A largely helical surface that mixes charged side chains with exposed aromatic and aliphatic ones poses a double problem. A binder has to cover the greasy parts while leaving the nearby charges with either a partner or access to water. The target here, a DUF357 domain-containing protein from unclassified Candidatus Bathyarchaeota, offers such a surface, and the binder is a nanobody.

Target sequence: MNSDNEVRPLVGRYISSIELALKDLKIRDSNSTLVEHNMELVIDAVKRYLSDAKYYQEIKKEAIALTSISYAEGLLDALRIMELVDFEWQRVDKS

Starting nanobody: QVQLQESGGGLVQAGGSLRLSCAASGYSVSDRPNGWYRQAPGKEREFVAAILPDGSTSYADSVKGRFTISRDNAKNTVYLQMNSLKPEDTAVYYCAARRVGFVSGYYWGQGTQVTVSS

Computed backbone of the complex, before any changes:
């Protein structure tokens, strides 16, 4: 990764996609209070990484911002793949 | 409990220099991002400079080349050296530390006024 100019648009699009996914997120029914609690811990972690990505974007550390939002994306997508939550990834264009 | 105390503000002529200090307690300044923000009357608070745990720094475009953020880990203090000051640098300057383990947030100092006369 050689330039903040190449990374900056990606960071913005990923942040927007995660925000939309969290807004639309539906937790699937579970027969386990432990499973529900652990899902909440993971969703809280997604929100923390999203917050960090926005912070690093604000302070112009685009590579670190991208790392933070990629962690958030991976955690949230893992929950979706495991069918613990429902949402659709939405594409967000940045001109 | 985290506390931040700024000092070093004041009135200065355009072209002059000031050095702001932020004495921190309740955490080590090397353990999390620290920074300076400013707020002019009628405007939103804006990013000025940050220093990360690894020592790397970042600056807003409007201050790059004129301002330098640094820290002294032994004194647990963060500094902002402001050179070639302009009237548009007039603002309340806030020291900030990034909160650890929260979704979002900062610890803020009380602010110190910097006024640059033309």
């Amino acid at each position: 990764m050689n330039s903040d100019n190449e990374v900056r648009p990606l960071v913005g699009r990923y942040i927007s996609s995660i925000e939309l996914a969290l807004k639309d997120l539906k937790i699937r029914d579970s027969n386990s209070t432990l499973v529900e609690h652990n899902m909440e811990l993971v969703i809280d972690a997604v929100k923390r990484y999203l917050s960090d990505a926005k912070y690093y974007q604000e302070i112009k550390k685009e590579a670190i911002a991208l790392t933070s939002i990629s962690y958030a994306e991976g955690l949230l997508d893992a929950l979706r793949i495991m069918e613990l939550v429902d949402f659709e990834w939405q594409r967000v264009d940045k001109s | 409990q985290v506390q931040l105390q700024e000092s070093g503000g004041g009135l200065v002529q355009a072209g002059g220099s000031l050095r702001l200090s932020c004495a921190a307690s309740g955490y080590s300044v090397s353990d999390r991002p620290n920074g300076w923000y400013r707020q002019a009357p009628g405007k939103e608070r804006e990013f000025v400079a940050a220093i990360l745990p690894d020592g790397s720094t970042s600056y807003a475009d409007s201050v790059k080349g004129r301002f330098t953020i640094s820290r002294d880990n032994a004194k647990n203090t963060v500094y902002l050296q402001m050179n070639s000051l302009k009237p548009e640098d007039t603002a309340v300057y806030y020291c900030a530390a990034r909160r650890v383990g929260f979704v979002s947030g900062y610890y803020w100092g009380q602010g110190t006024q910097v006024t640059v006369s033309s």

All structures and binding outcomes here are computational estimates, and none has been measured. Residues are numbered sequentially along each chain, not by an antibody scheme. Substitutions are always in the binder, and each candidate is built on and compared with the incumbent, the best design so far.

In the starting model, binder P33, R98 and Y106 gather around target Y55. The framework and CDR2 meet target E58, I59 and K61.

## Candidate 1: L52N

What happens when a CDR2 leucine becomes a polar asparagine through L52N?

Prediction: The candidate binds far worse. Binder L52 packs against target K61, whereas the variant has no reliable pose. Lysine has a long hydrocarbon stem, and asparagine is probably a poorer cover for it.

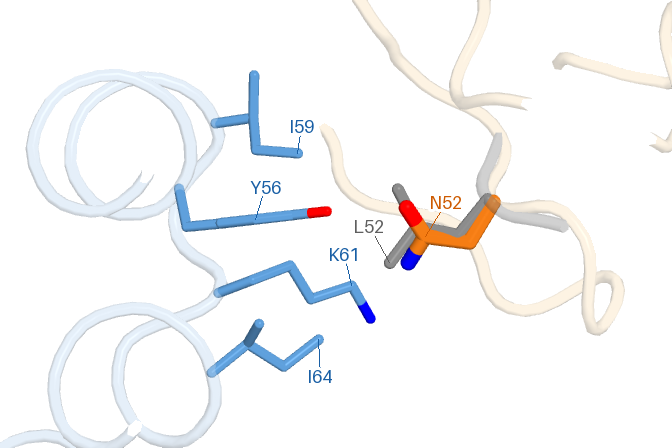
L52N is overlaid on the earlier pose near target Y56, I59, K61 and I64, with the old side chain gray, the new one orange and target residues blue. Here and below, any dashes link polar atoms that lie close in one sampled model; the description keeps to bonds found in a majority of the models.

## Candidate 2: P33F and G101Y

How does the binder respond to two aromatic rings, P33F in CDR1 and G101Y in CDR3?

Prediction: The effect is strongly negative. Binder P33 rests on target Y55 and G101 grazes target R48, but the variant cannot be placed with confidence. Either ring might crowd the interface, and both substitutions change the backbone's preferred shape.

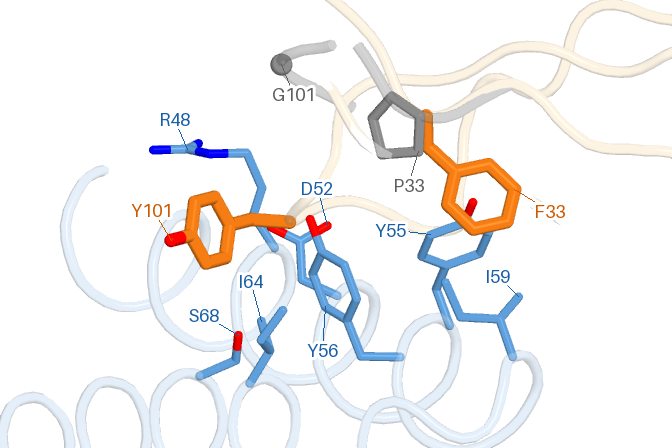
P33F and G101Y are laid onto the earlier pose, with target R48, D52, Y55 and Y56.

## Candidate 3: R98K and F102Y

Do the conservative CDR3 substitutions R98K and F102Y make a difference?

Prediction: The pair is unfavorable, and the pose becomes uncertain. Binder R98 hydrogen-bonds to the side chain and backbone of target S51, forms a salt bridge with D52 and lies against Y55. Lysine keeps the charge but lacks the flat guanidinium group that can serve several partners. Since binder F102 only brushes target R48, R98K is the likelier cause.

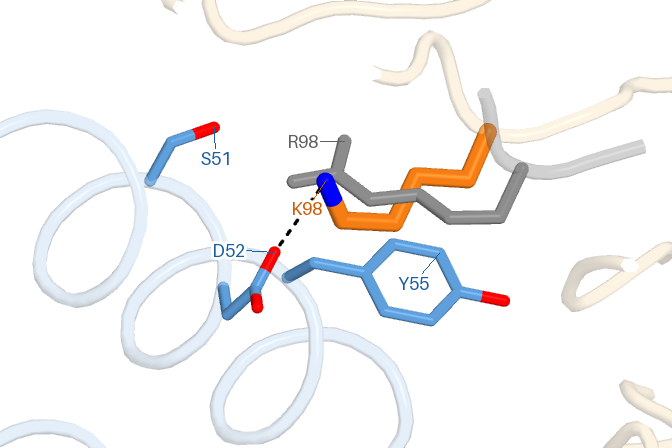
R98K is shown with target S51, D52 and Y55.

## Candidate 4: S58E and Y106I

What follows from S58E in CDR2 together with Y106I in CDR3?

Prediction: Binding is far worse, with no dependable pose. Binder S58 hydrogen-bonds to the backbone of target I59, while Y106 packs on target Y55 and bonds to E58. Glutamate cannot normally donate a hydrogen bond and isoleucine has no polar group, so either could be responsible.

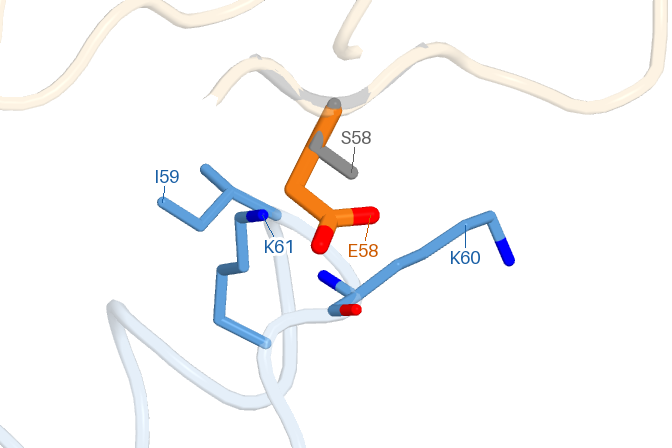
S58E is placed on the earlier pose beside target I59, K60 and K61.

## Candidate 5: S56K and F102I

How does the design fare with S56K in CDR2 and F102I in CDR3?

Prediction: It binds much worse, and no convincing pose emerges. Binder S56 and F102 make only glancing contact with target K61 and R48, respectively, so lost contacts explain little. Repulsion between the new lysine and target K61 is one possibility.

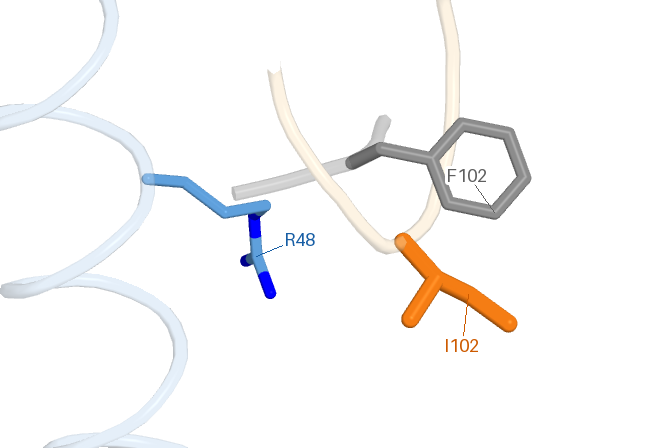
F102I is superimposed on the earlier pose near target R48.

## Candidate 6: Y59L and Y106F

What comes of replacing two tyrosines, with Y59L in CDR2 and Y106F in CDR3?

Prediction: The effect is about neutral, and the incumbent stays. Binder F106 still packs on target Y55 but cannot hydrogen-bond to E58, and L59 gives up a faint contact with target K60. Meanwhile, the backbone of binder G101 gains a bond to target R48. The Y106 hydroxyl seems dispensable here, though that gain may mask a cost.

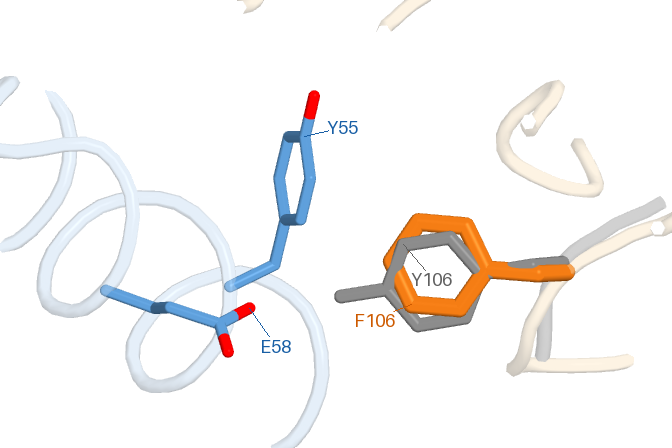
Y106F appears beside target Y55 and E58.

## Candidate 7: L52S and V103L

What is the effect of shrinking one side chain with L52S and lengthening another with V103L?

Prediction: The combination is highly unfavorable and leaves the pose unresolved. Binder V103 has no stable target contact to lose, while L52 covers target K61. As with asparagine, a small polar residue at 52 may give up useful packing, although V103L could contribute.

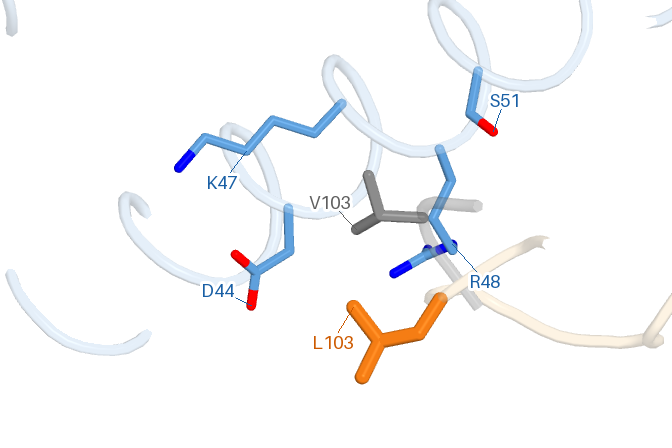
V103L is overlaid on the earlier pose with target D44, K47, R48 and S51.

## Candidate 8: R32L and V100I

Where do R32L in CDR1 and V100I in CDR3 take the design?

Prediction: It binds better and becomes the incumbent, carrying both substitutions forward. Binder V100 has no lasting contact, but I100, one carbon larger, packs against target Y55 and Y56. Nearby, the G101 backbone bonds to target R48 and D52, and binder V103 settles on R48. Isoleucine plausibly seats the loop on the tyrosines. Position 32 makes no steady contact either way, yet an indirect benefit from R32L remains possible.

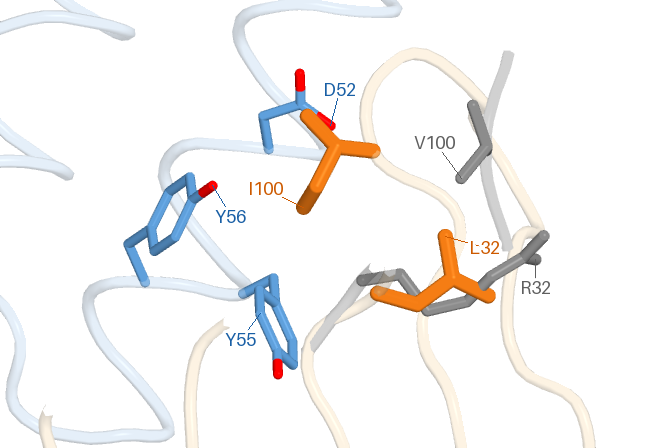
V100I and R32L are shown with target D52, Y55 and Y56, the old binder laid onto the new pose.

## Candidate 9: P33M and Y106F

What does P33M do in company with Y106F?

Prediction: The effect is strongly negative, with no trustworthy pose. Both original binder residues lie on target Y55, and Y106 also bonds to E58. Because Y106F is tolerated in candidate 6, albeit in another background, suspicion falls on P33M. Flexible methionine may be a poor stand-in for proline's compact, rigid ring.

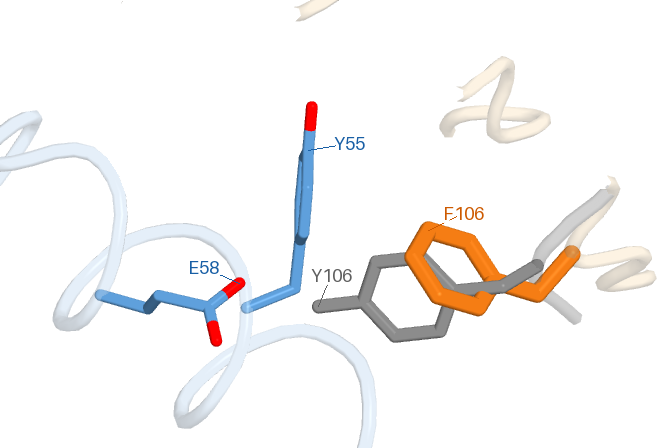
Y106F is laid onto the earlier pose next to target Y55 and E58.

## Candidate 10: L52R and I100V

How do L52R in CDR2 and a return to valine, I100V, affect binding?

Prediction: The candidate binds far worse and lacks a reliable pose. Arginine would put a positive charge where binder L52 meets target K61. Valine probably surrenders the packing of I100 on target Y55 and Y56. The two costs cannot be separated.

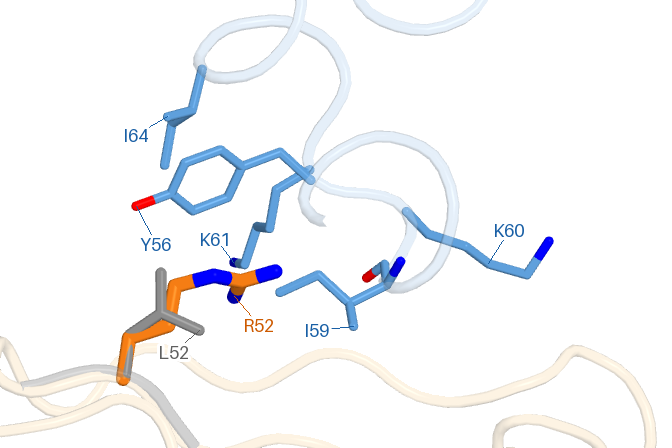
L52R is placed on the earlier pose among target Y56, I59, K60, K61 and I64.

## Candidate 11: S58V and Y106N

What happens if S58V removes a CDR2 hydroxyl while Y106N removes a CDR3 ring?

Prediction: The result is very unfavorable, and the binder's placement is uncertain. Valine cannot reproduce the side-chain bond from binder S58 to the target I59 backbone. Asparagine may be too short to reach target Y55 and E58 as Y106 does.

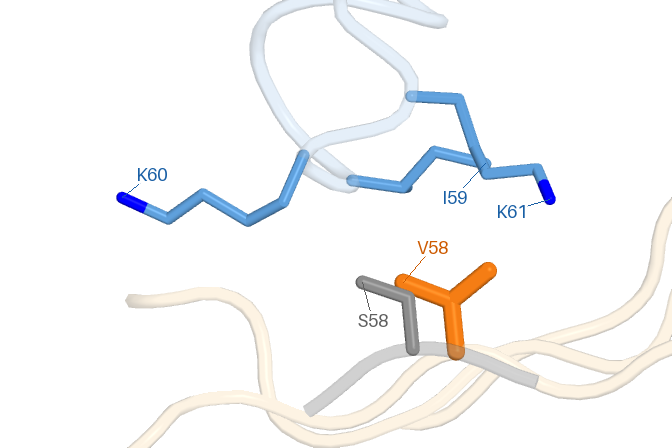
S58V is shown with target I59, K60 and K61.

## Candidate 12: P33S and G101P

What if CDR1 loses a proline through P33S and CDR3 gains one through G101P?

Prediction: Binding is much worse, with no credible pose. Serine offers target Y55 less nonpolar surface than binder P33 does. Binder G101 uses its backbone to bond to target R48 and D52, and proline, which is rigid and lacks an amide hydrogen, could disrupt that arrangement.

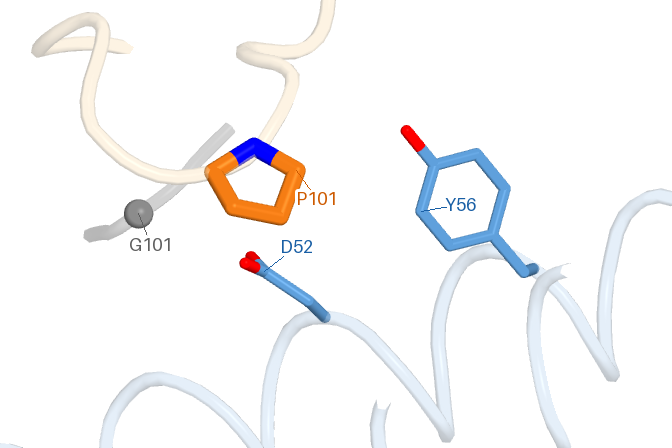
G101P is overlaid on the earlier pose near target D52 and Y56.

## Candidate 13: S104N and Y106R

How does the end of CDR3 respond to S104N and Y106R?

Prediction: The effect is positive, and both substitutions pass into the new incumbent. Binder R106 trades the tyrosine's packing on target Y55 and hydrogen bond to E58 for a salt bridge with E58. Framework F47 also gains contact with target K60. Charge pairing is the likeliest explanation, since position 104 has no steady target contact before or after, but neither change is tested alone.

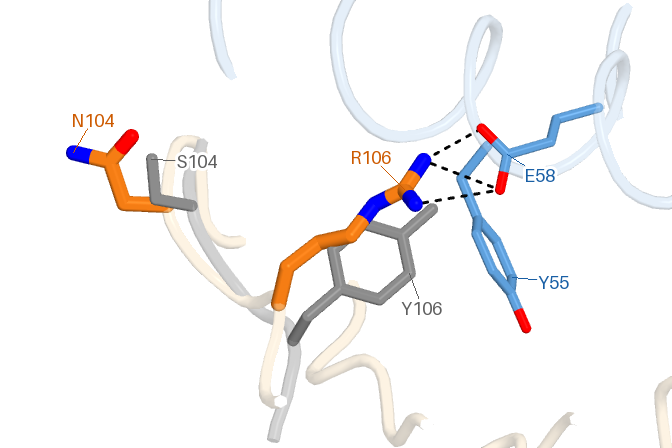
Y106R and S104N are shown with target Y55 and E58.

## Candidate 14: G101A and V103N

What do G101A and V103N do in the middle of CDR3?

Prediction: The candidate binds worse. Binder V103 packs on target K47 and R48 and makes a backbone bond to S51, all of which N103 loses. Binder A101 keeps the backbone bond to target D52 and touches Y49, but drops the bond to R48. New contacts from binder I100 to target D52 and from N104 to R48 apparently fail to compensate.

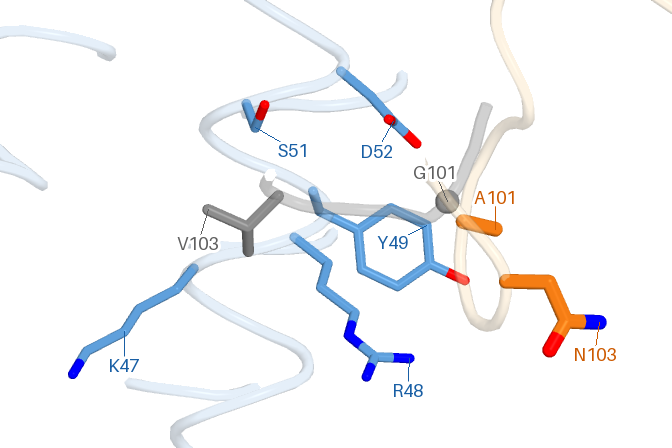
G101A and V103N appear with target K47, R48, Y49, S51 and D52.

## Candidate 15: F102T

What is the effect of F102T alone, exchanging a CDR3 ring for a small polar side chain?

Prediction: It is favorable, and the candidate takes over as incumbent. Binder F102 only skims target S51 and D52, whereas T102 makes a backbone hydrogen bond to S51. The benefit belongs to this substitution, perhaps because shedding an underused ring lets the main chain approach the helix.

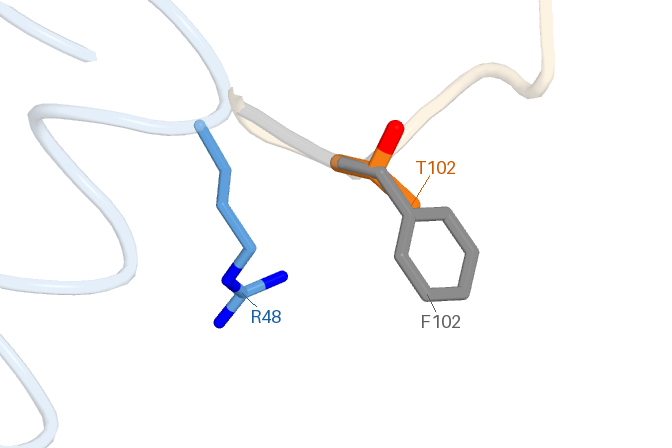
F102T is shown near target R48.

## Candidate 16: R98L

What happens when R98L alone makes this CDR3 position nonpolar?

Prediction: The effect is strongly negative, and no firm pose remains. Leucine might still touch target Y55, but it cannot supply the arginine's hydrogen bonds to S51 or salt bridge with D52. This isolated change supports a central role for binder R98.

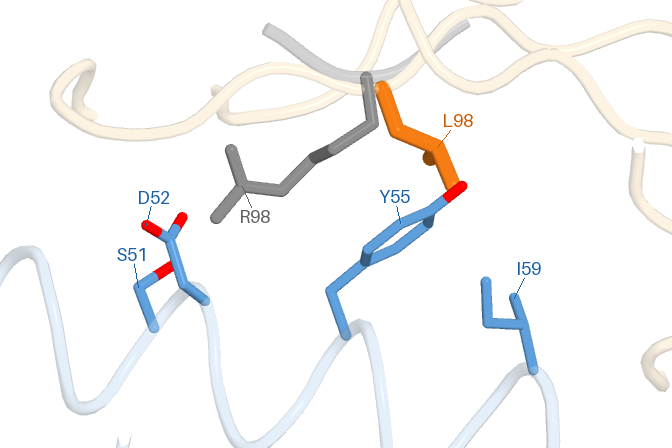
R98L is laid onto the earlier pose with target S51, D52, Y55 and I59.

## Candidate 17: S58N and R98F

How does an amide from S58N combine with an aromatic ring from R98F?

Prediction: The candidate binds far worse. Binder F98 packs on target D52 and Y55 but loses the arginine's polar bonds to S51 and D52. Binder N58 keeps the bond to the target I59 backbone, adds one to K60 and touches K61. Elsewhere, binder T57 loses its bond to K61 and I100 leaves Y55. Given candidate 16, losing the arginine is probably the main cost.

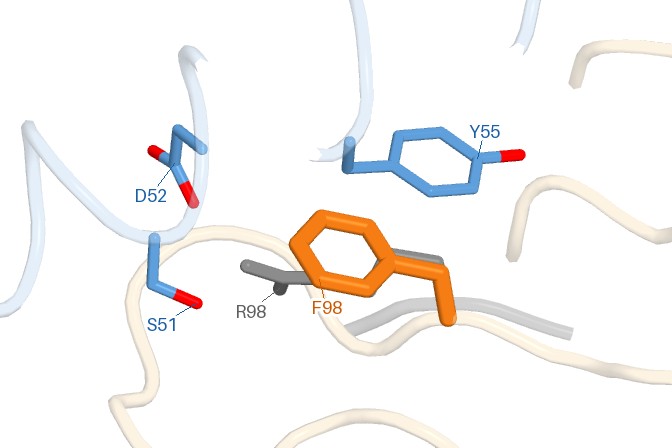
R98F is shown beside target S51, D52 and Y55.

## Candidate 18: I100F and R106K

What follows from a larger hydrophobe, I100F, and a different cation, R106K?

Prediction: The pair is highly unfavorable. Binder F100 retains the packing on target Y55 and Y56 and adds D52, while K106 preserves the salt bridge with E58. However, the backbone bonds from binder G101 to target D52 and from T102 to S51 disappear. The bulkier ring may displace the loop, though lysine's share is unknown.

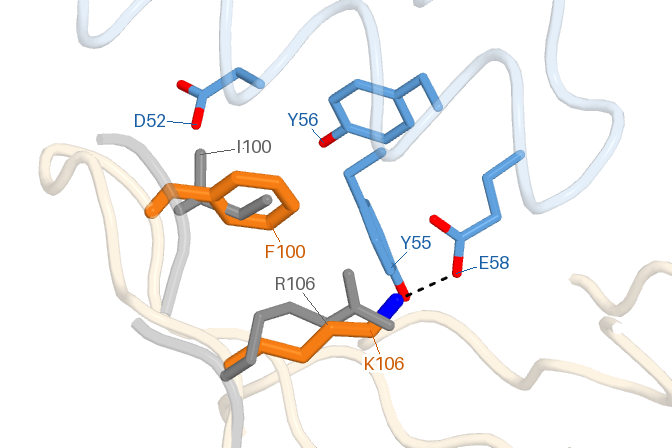
I100F and R106K appear with target D52, Y55, Y56 and E58.

## Candidate 19: T57Q and S58T

What do the neighboring CDR2 substitutions T57Q and S58T change?

Prediction: Binding is essentially unchanged, so the incumbent stays. Binder T58 keeps the serine's bond to the target I59 backbone and adds packing on K61, and binder L52 gains contact with I59. Binder Q57 loses the backbone bond that T57 makes to target K61. These gains and losses may roughly cancel.

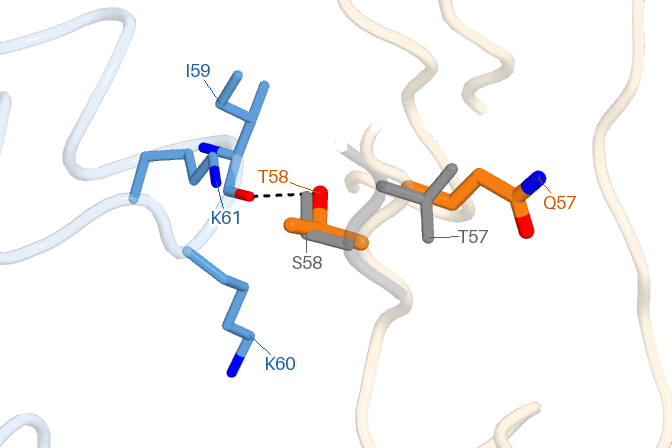
T57Q and S58T are shown with target I59, K60 and K61.

## What this target wants from a binder

The best design is candidate 15, which carries R32L, V100I, F102T, S104N and Y106R. It has a confidently modelled interface and is predicted to bind far better than the start.

Final nanobody: QVQLQESGGGLVQAGGSLRLSCAASGYSVSDLPNGWYRQAPGKEREFVAAILPDGSTSYADSVKGRFTISRDNAKNTVYLQMNSLKPEDTAVYYCAARRIGTVNGRYWGQGTQVTVSS

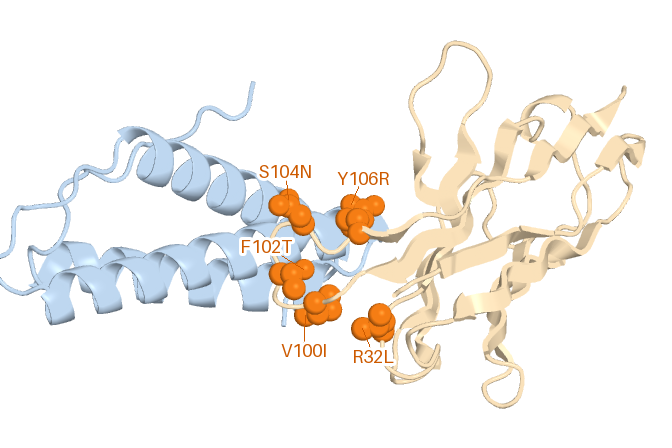
The final complex shows the target in pale blue, the binder in pale orange and side chains that differ from the start as orange spheres.

Along the target helix, the predictions favor arginine at binder position 98, engaging target S51, D52 and Y55, and another at 106 to pair with E58. Target Y55 and Y56 suit moderate nonpolar shapes, with binder P33 on the first and I100 across both. Binder G101, T102 and V103 bring their backbone to target D52 and S51, with the valine also covering K47 and R48.

Toward the target loop, the modelled interface uses binder Y37 against target E58, and F47 and A50 against I59, though these positions are never varied. It favors leucine at binder 52 on target K61, which S56 and T57 also hydrogen-bond, and a small hydroxyl side chain at 58 for the I59 backbone.

The predictions argue most directly against leucine at binder 98, asparagine at 52 and phenylalanine at 102. Paired substitutions also caution against other replacements for R98, L52, P33 or G101, a ring at 100, and positive charge beside target K61. Added packing appears to help most when it preserves the backbone hydrogen bonds around it.